# A nanobody meets a MarR regulator

Our starting design is a 124-residue nanobody that lies against its target side-on, using its framework as well as its three CDR loops. The target is a MarR family DNA-binding transcriptional regulator from Burkholderiaceae.

Here is the target: MSTKPTADNINDDLVGQVDQSELLDLLGYNVRRAYLVIQAHFDMQMEKLEVRQADFAVLSTLRRNPGINQKSLAEALAIAPPNLATLLDRLESAGLLARQRSTGDKRIQLVSLTPQGTKLHTQAVKAARKADEAAVHRLSSDERDQLRLLLSKIFQD

And here is the starting nanobody: EVQLLESGGGEVQPGGSLRLSCAASGFTDGDDLMSWYRQAPGKQREWVSTIDSEGTISYAESVKGRFTISRDNAKNTLYLQMSSLRAEDTAVYYCARTEEDGEIYSISELGDVWGQGTLVTVKP

Numbering is sequential along each chain, not by an antibody scheme. The binder's framework residue W47 rests on target E92, G95, A98 and T114. From CDR1 and CDR2, L33, T50 and D52 gather around target P115 and Q116, at the start of a helix. CDR3 stretches from K119 and Q123 on that helix across to target L49 and E50.

All structures and outcomes here are computed, and none has been confirmed by experiment. Every mutation is in the binder, and each mutant is built on the running best and compared with it.

## Mutant 1

We begin in CDR3 with I to D at position 104 and S to K at position 108. I104 grazes target K48, L49 and Q123, while S108 hydrogen-bonds to target E50. For this pair, predicted binding is far lower, so we keep the start. No reliable pose emerges, and we cannot separate the two mutations.

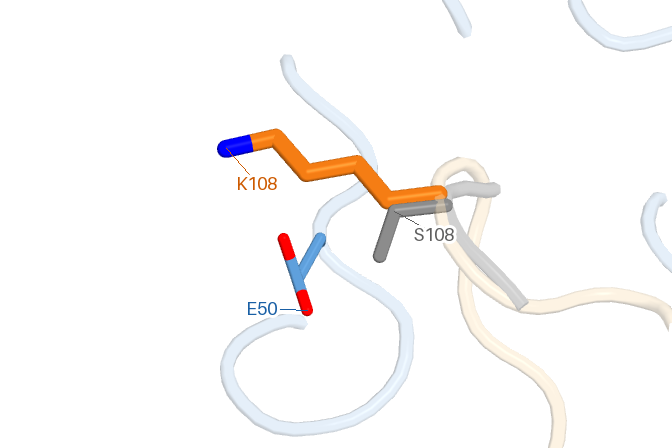
S to K at position 108 beside target E50, with the old side chain gray, the new one orange and the target blue. Dashes in these pictures mark polar contacts in a single prediction; the text follows the consensus of the predictions, so the two can differ.

## Mutant 2

Next is S to A at position 58, in CDR2, where serine brushes target T114 and P115. Predicted affinity improves, and this becomes the running best. Alanine packs against target T114, while binder T50 gains contact with P115 and binder I107 with E50. A small nonpolar group probably fits better beside the threonine.

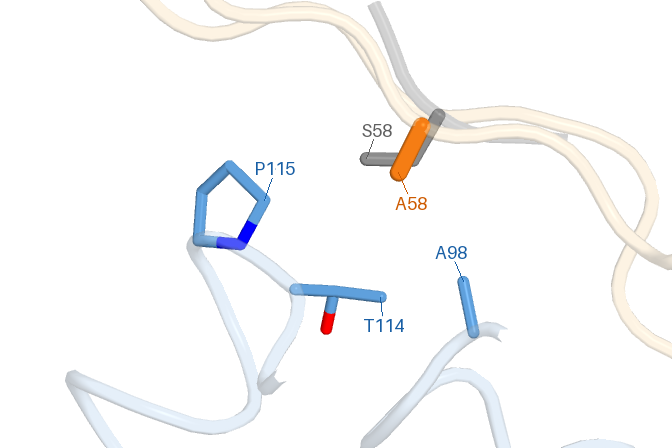
S to A at position 58, with target A98, T114 and P115.

## Mutant 3

Now take Y to L at position 59 and E to D at position 103. Y59, in CDR2, skims target E92 and A98; E103, in CDR3, skims Q123. This variant is expected to bind less avidly than the running best and is set aside. Faint contacts with target A98 and Q123 persist, leaving little to explain the decline.

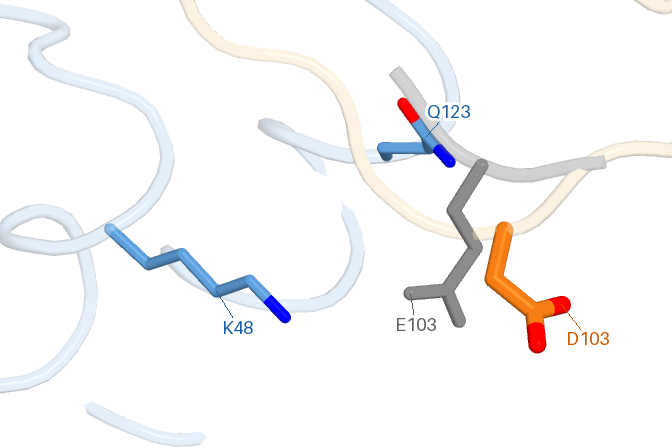
E to D at position 103, with target K48 and Q123.

## Mutant 4

Consider S to F at position 106. This CDR3 serine sits against target L49 and E50 and hydrogen-bonds to E50. Carrying phenylalanine, the binder is predicted to be severely impaired, so serine stays. The complex cannot be placed with confidence; plausibly the ring is too bulky for this spot.

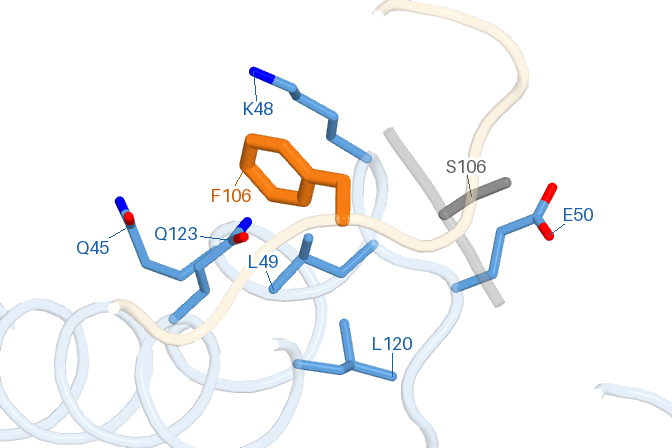
S to F at position 106, overlaid on the earlier pose, with target residues including K48, L49 and E50.

## Mutant 5

Here we pair E to Y at position 99 with E to T at position 103. In CDR3, the E99 backbone hydrogen-bonds to target K119, and E103 lightly meets Q123. Computed binding is far lower, and neither mutation is kept. Both remove a negative charge, but without a trustworthy pose the cause remains open.

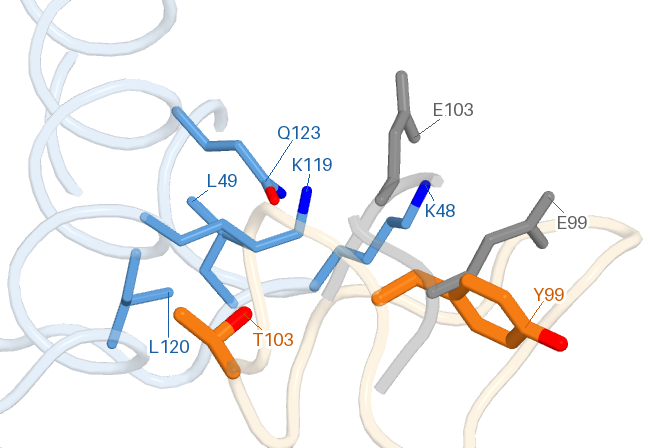
E to Y at position 99 and E to T at position 103, overlaid on the earlier pose, with target residues including K48, K119 and Q123.

## Mutant 6

What about I to A at position 104? The isoleucine only grazes target L49 and Q123. Predicted affinity is maintained, and the running best stands. Alanine still brushes target Q123, which gains a hydrogen bond from the backbone of binder G102. In this design, a large side chain at 104 seems dispensable.

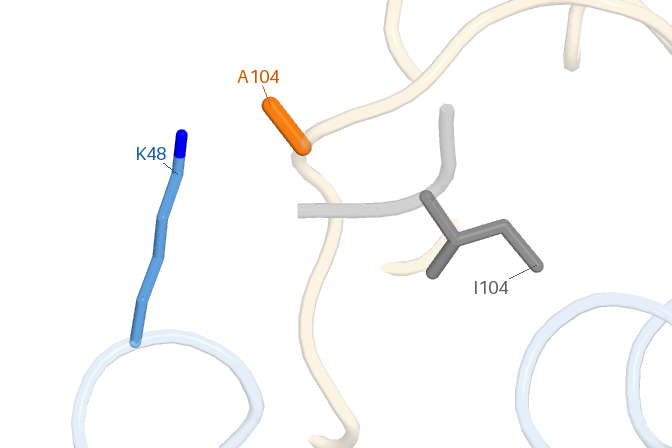
I to A at position 104 near target K48, with the old binder overlaid on the new pose.

## Mutant 7

Next come G to P at position 102 and Y to L at position 105. In the running best, G102 skims target K119 and Q123, and Y105 skims L49. The variant is expected to bind far less avidly, and we leave it. Its pose is uncertain. Proline may restrict a bend that CDR3 needs, though losing the tyrosine could also matter.

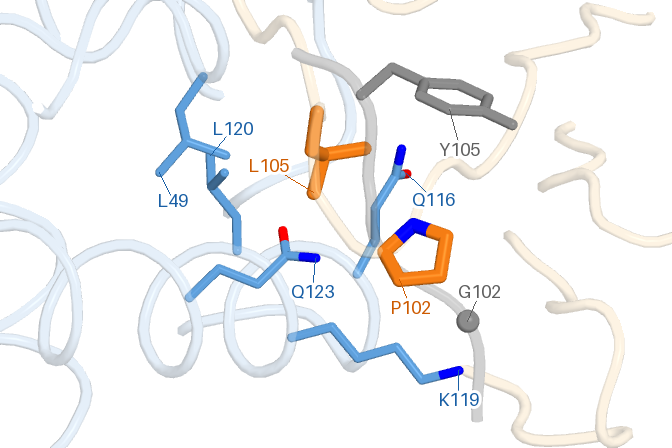
G to P at position 102 and Y to L at position 105, with target L49, Q116, K119, L120 and Q123.

## Mutant 8

Now we have E to Q at position 103 alone, where glutamate just reaches target Q123. Carrying glutamine, the binder is impaired in modelled binding, so glutamate stays. The light touch remains, but binder E99 loses its bond to target K119, and binder I107 leaves V51. Charge may help near the target's lysines. Aspartate kept the charge in mutant 3, however, so there either length or the accompanying mutation presumably mattered.

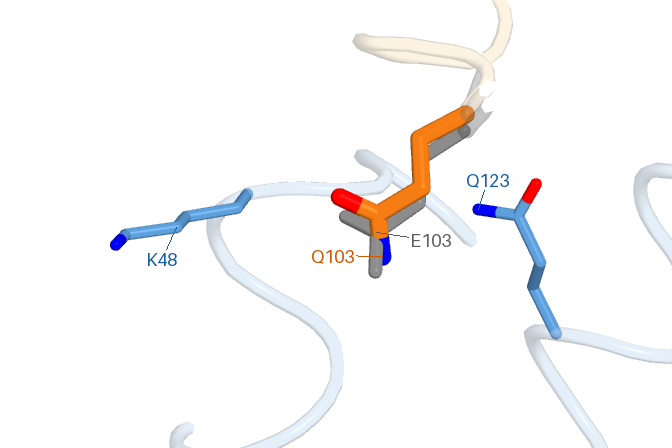
E to Q at position 103, with target K48 and Q123.

## Mutant 9

We move to CDR1 for L to I at position 33, where leucine rests on target P115 and Q116. For this mutation, predicted binding is far higher, and we carry it forward. Isoleucine touches the same residues, while binder I107 loses contact with target V51 and binder S108 loses its backbone bond to E50. Branching nearer the backbone may improve the fit, but the contacts do not explain so large a gain.

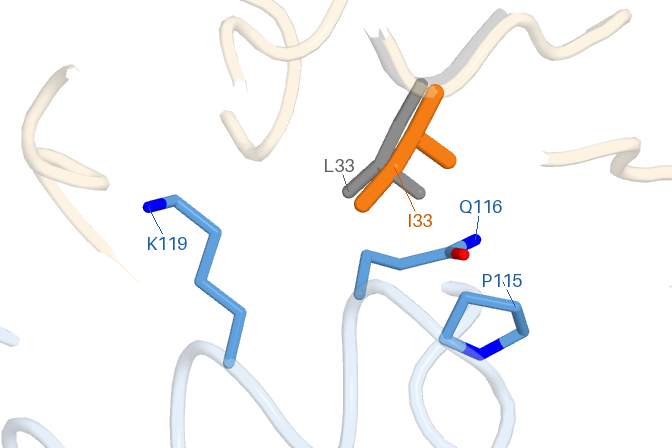
L to I at position 33, with target P115, Q116 and K119.

## Mutant 10

Back in CDR3, S to Y at position 106 replaces a serine lying against target L49 and E50. Predicted affinity worsens sharply, and we keep serine. Tyrosine contacts target K48 and E50, giving up L49, and binder L110 loses target G95. As with phenylalanine, the ring probably cannot fit where serine does.

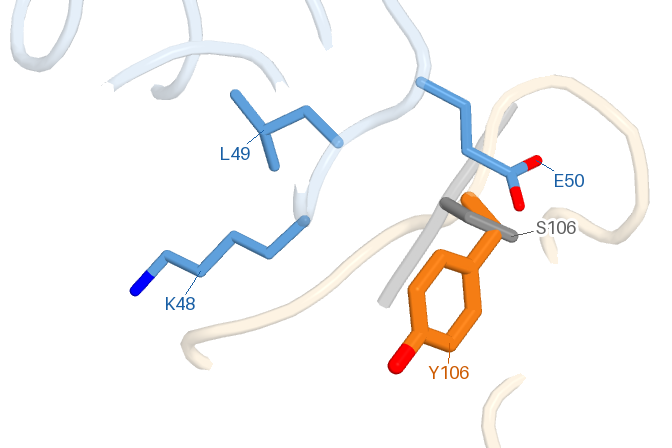
S to Y at position 106, with target K48, L49 and E50.

## Mutant 11

Take S to R at position 108, where serine hydrogen-bonds to target E50. This variant is expected to bind about as well as the running best and is not adopted. Arginine forms a salt bridge with E50, but binder S106 loses its packing against target L49 and E50. The gain and loss may cancel.

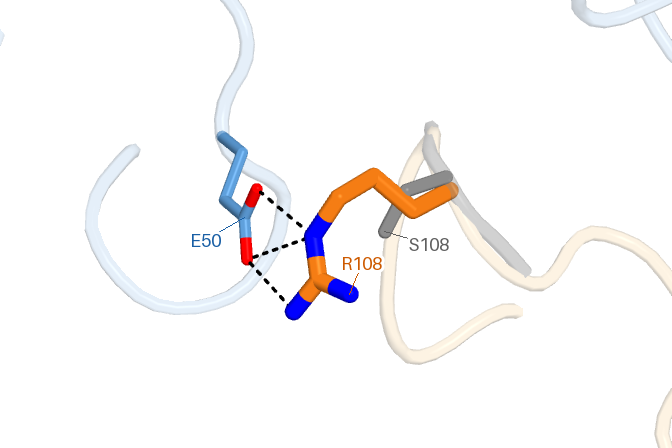
S to R at position 108, with target E50.

## Mutant 12

Next door is I to M at position 107. Isoleucine bonds backbone to backbone with target L49 and nestles against E50, L96 and L120. With methionine, predicted binding is essentially unchanged, so isoleucine stays. Methionine keeps those contacts and adds target V51, D55, L91 and A94. The cost of ordering a flexible side chain may offset its reach.

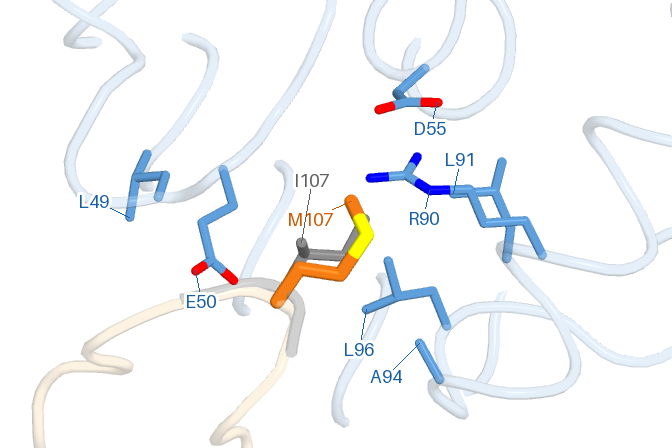
I to M at position 107, with target residues including L49, D55, L91, A94 and L96.

## Mutant 13

Now consider S to N at position 106, again replacing the serine against target L49 and E50. Computed binding holds steady, and the running best remains. Asparagine keeps both contacts, suggesting that a modest, neutral polar side chain fits here.

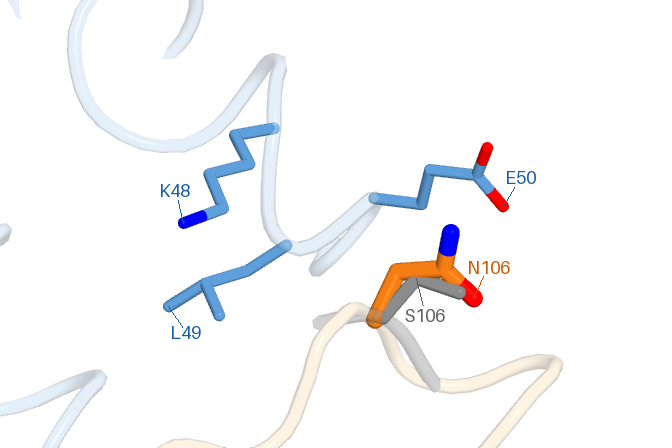
S to N at position 106, with target K48, L49 and E50.

## Mutant 14

Here are I to Q at position 104 and Y to I at position 105. In the current pose, I104 lies against target K119 and L120 with a backbone bond to Q123, while Y105 grazes K48 and L49. Predicted affinity improves, and both mutations join the running best.

I105 takes over the contacts that I104 held, and Q104 settles against target L49 and Q123. Backbone bonding to target K119 passes from binder E100 and G102 to E103. The loop appears to slide by a residue, letting both positions pack, though neither mutation can be credited alone.

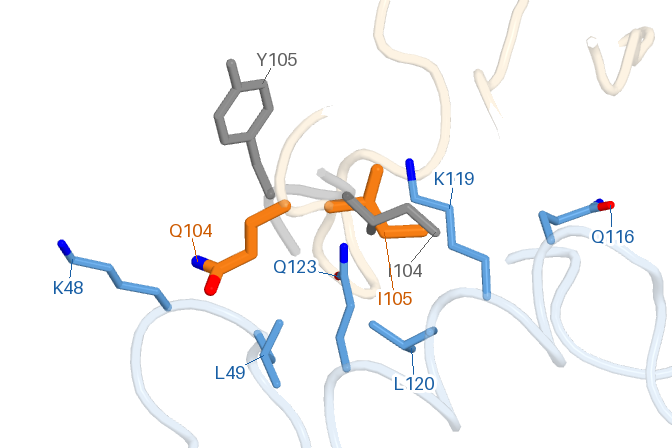
I to Q at position 104 and Y to I at position 105, with target residues including L49, K119, L120 and Q123.

## Mutant 15

We combine E to D at position 100 with S to D at position 106. E100 brushes target K119; S106 touches L49 and hydrogen-bonds to E50. This variant is expected to bind far less avidly and is dropped. D100 still brushes K119, but D106 puts a negative charge beside target E50, and binder I107 and S108 lose contacts. Repulsion is a likely cause, although the pair does not isolate it.

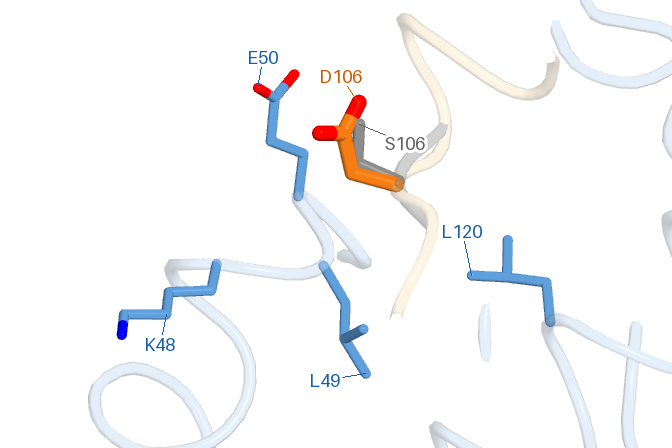
S to D at position 106, with target K48, L49, E50 and L120.

## Mutant 16

Next are I to Y at position 33 and L to P at position 110. I33 contacts target P115, while L110, in CDR3, covers G95, L96 and Q116. Carrying both, the binder is about unchanged in predicted binding, and neither is kept. Tyrosine extends to target Q116 and K119, whereas proline only skims A94 and Q116. A gain at one site may mask a loss at the other.

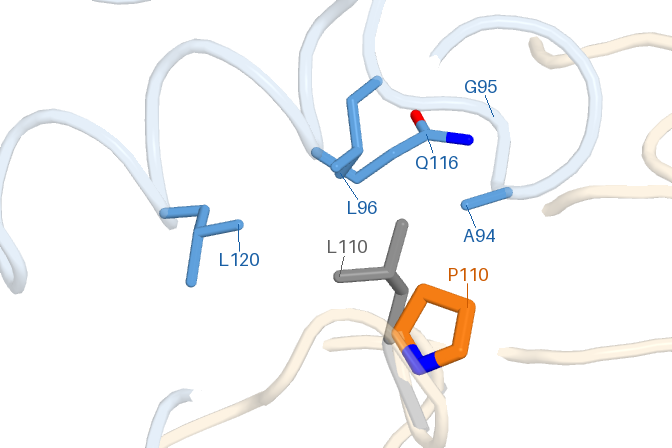
L to P at position 110, with target A94, G95, L96, Q116 and L120.

## Mutant 17

In CDR2 we have T to Q at position 50. Threonine sits against target P115 and Q116 and hydrogen-bonds to the latter. For glutamine, predicted binding is far lower, so threonine stays. Yet glutamine hydrogen-bonds to target G95, T114 and Q116, and binder S35 and Y37 gain bonds to Q116. The contacts do not account for the drop; crowding or the cost of burying an amide might.

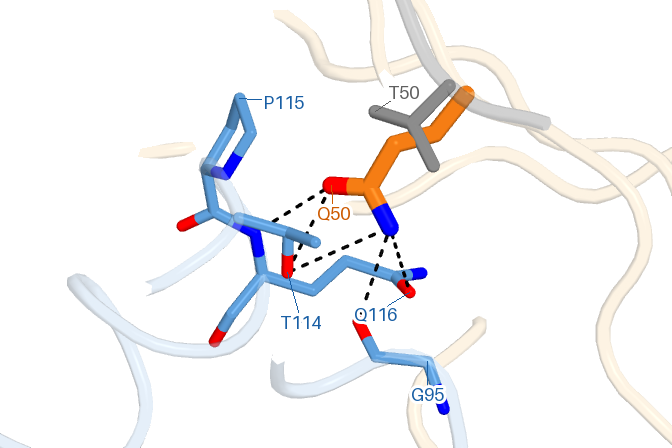
T to Q at position 50, with target G95, T114, P115 and Q116.

## What this target wants

The best design overall is mutant 14, predicted to bind far better than the start, with a confidently modelled interface. It carries L to I at position 33, S to A at position 58, I to Q at position 104 and Y to I at position 105.

Here is its sequence: EVQLLESGGGEVQPGGSLRLSCAASGFTDGDDIMSWYRQAPGKQREWVSTIDSEGTIAYAESVKGRFTISRDNAKNTLYLQMSSLRAEDTAVYYCARTEEDGEQISISELGDVWGQGTLVTVKP

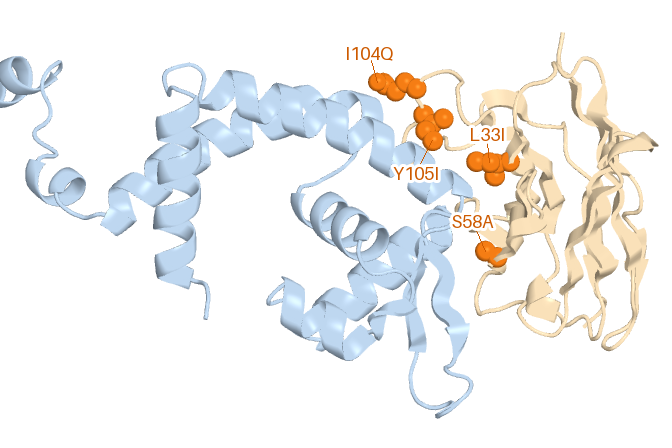
The final complex, with the target pale blue, the binder pale orange and side chains that differ from the start as orange spheres.

Around target T114, P115 and Q116, the predictions favor compact binder side chains: isoleucine at 33, threonine at 50 and alanine at 58. Framework residues Y37, W47, E61 and K64 hold the neighboring surface, though no mutant tests them.

In CDR3, they favor aliphatic residues at 105, 107 and 110 over the patch around target L96 and L120, with glutamine at 104 accompanying isoleucine at 105. Backbone hydrogen bonds tie this loop to target L49, E50, K119 and Q123. Glutamate is preferred at 103, a small neutral polar residue at 106, and a partner for target E50, serine or arginine, at 108.

The predictions argue against rings at 106, probably against negative charge there too, and against glutamine at 50. Extra contacts alone do not raise predicted affinity here; a close fit appears to matter more.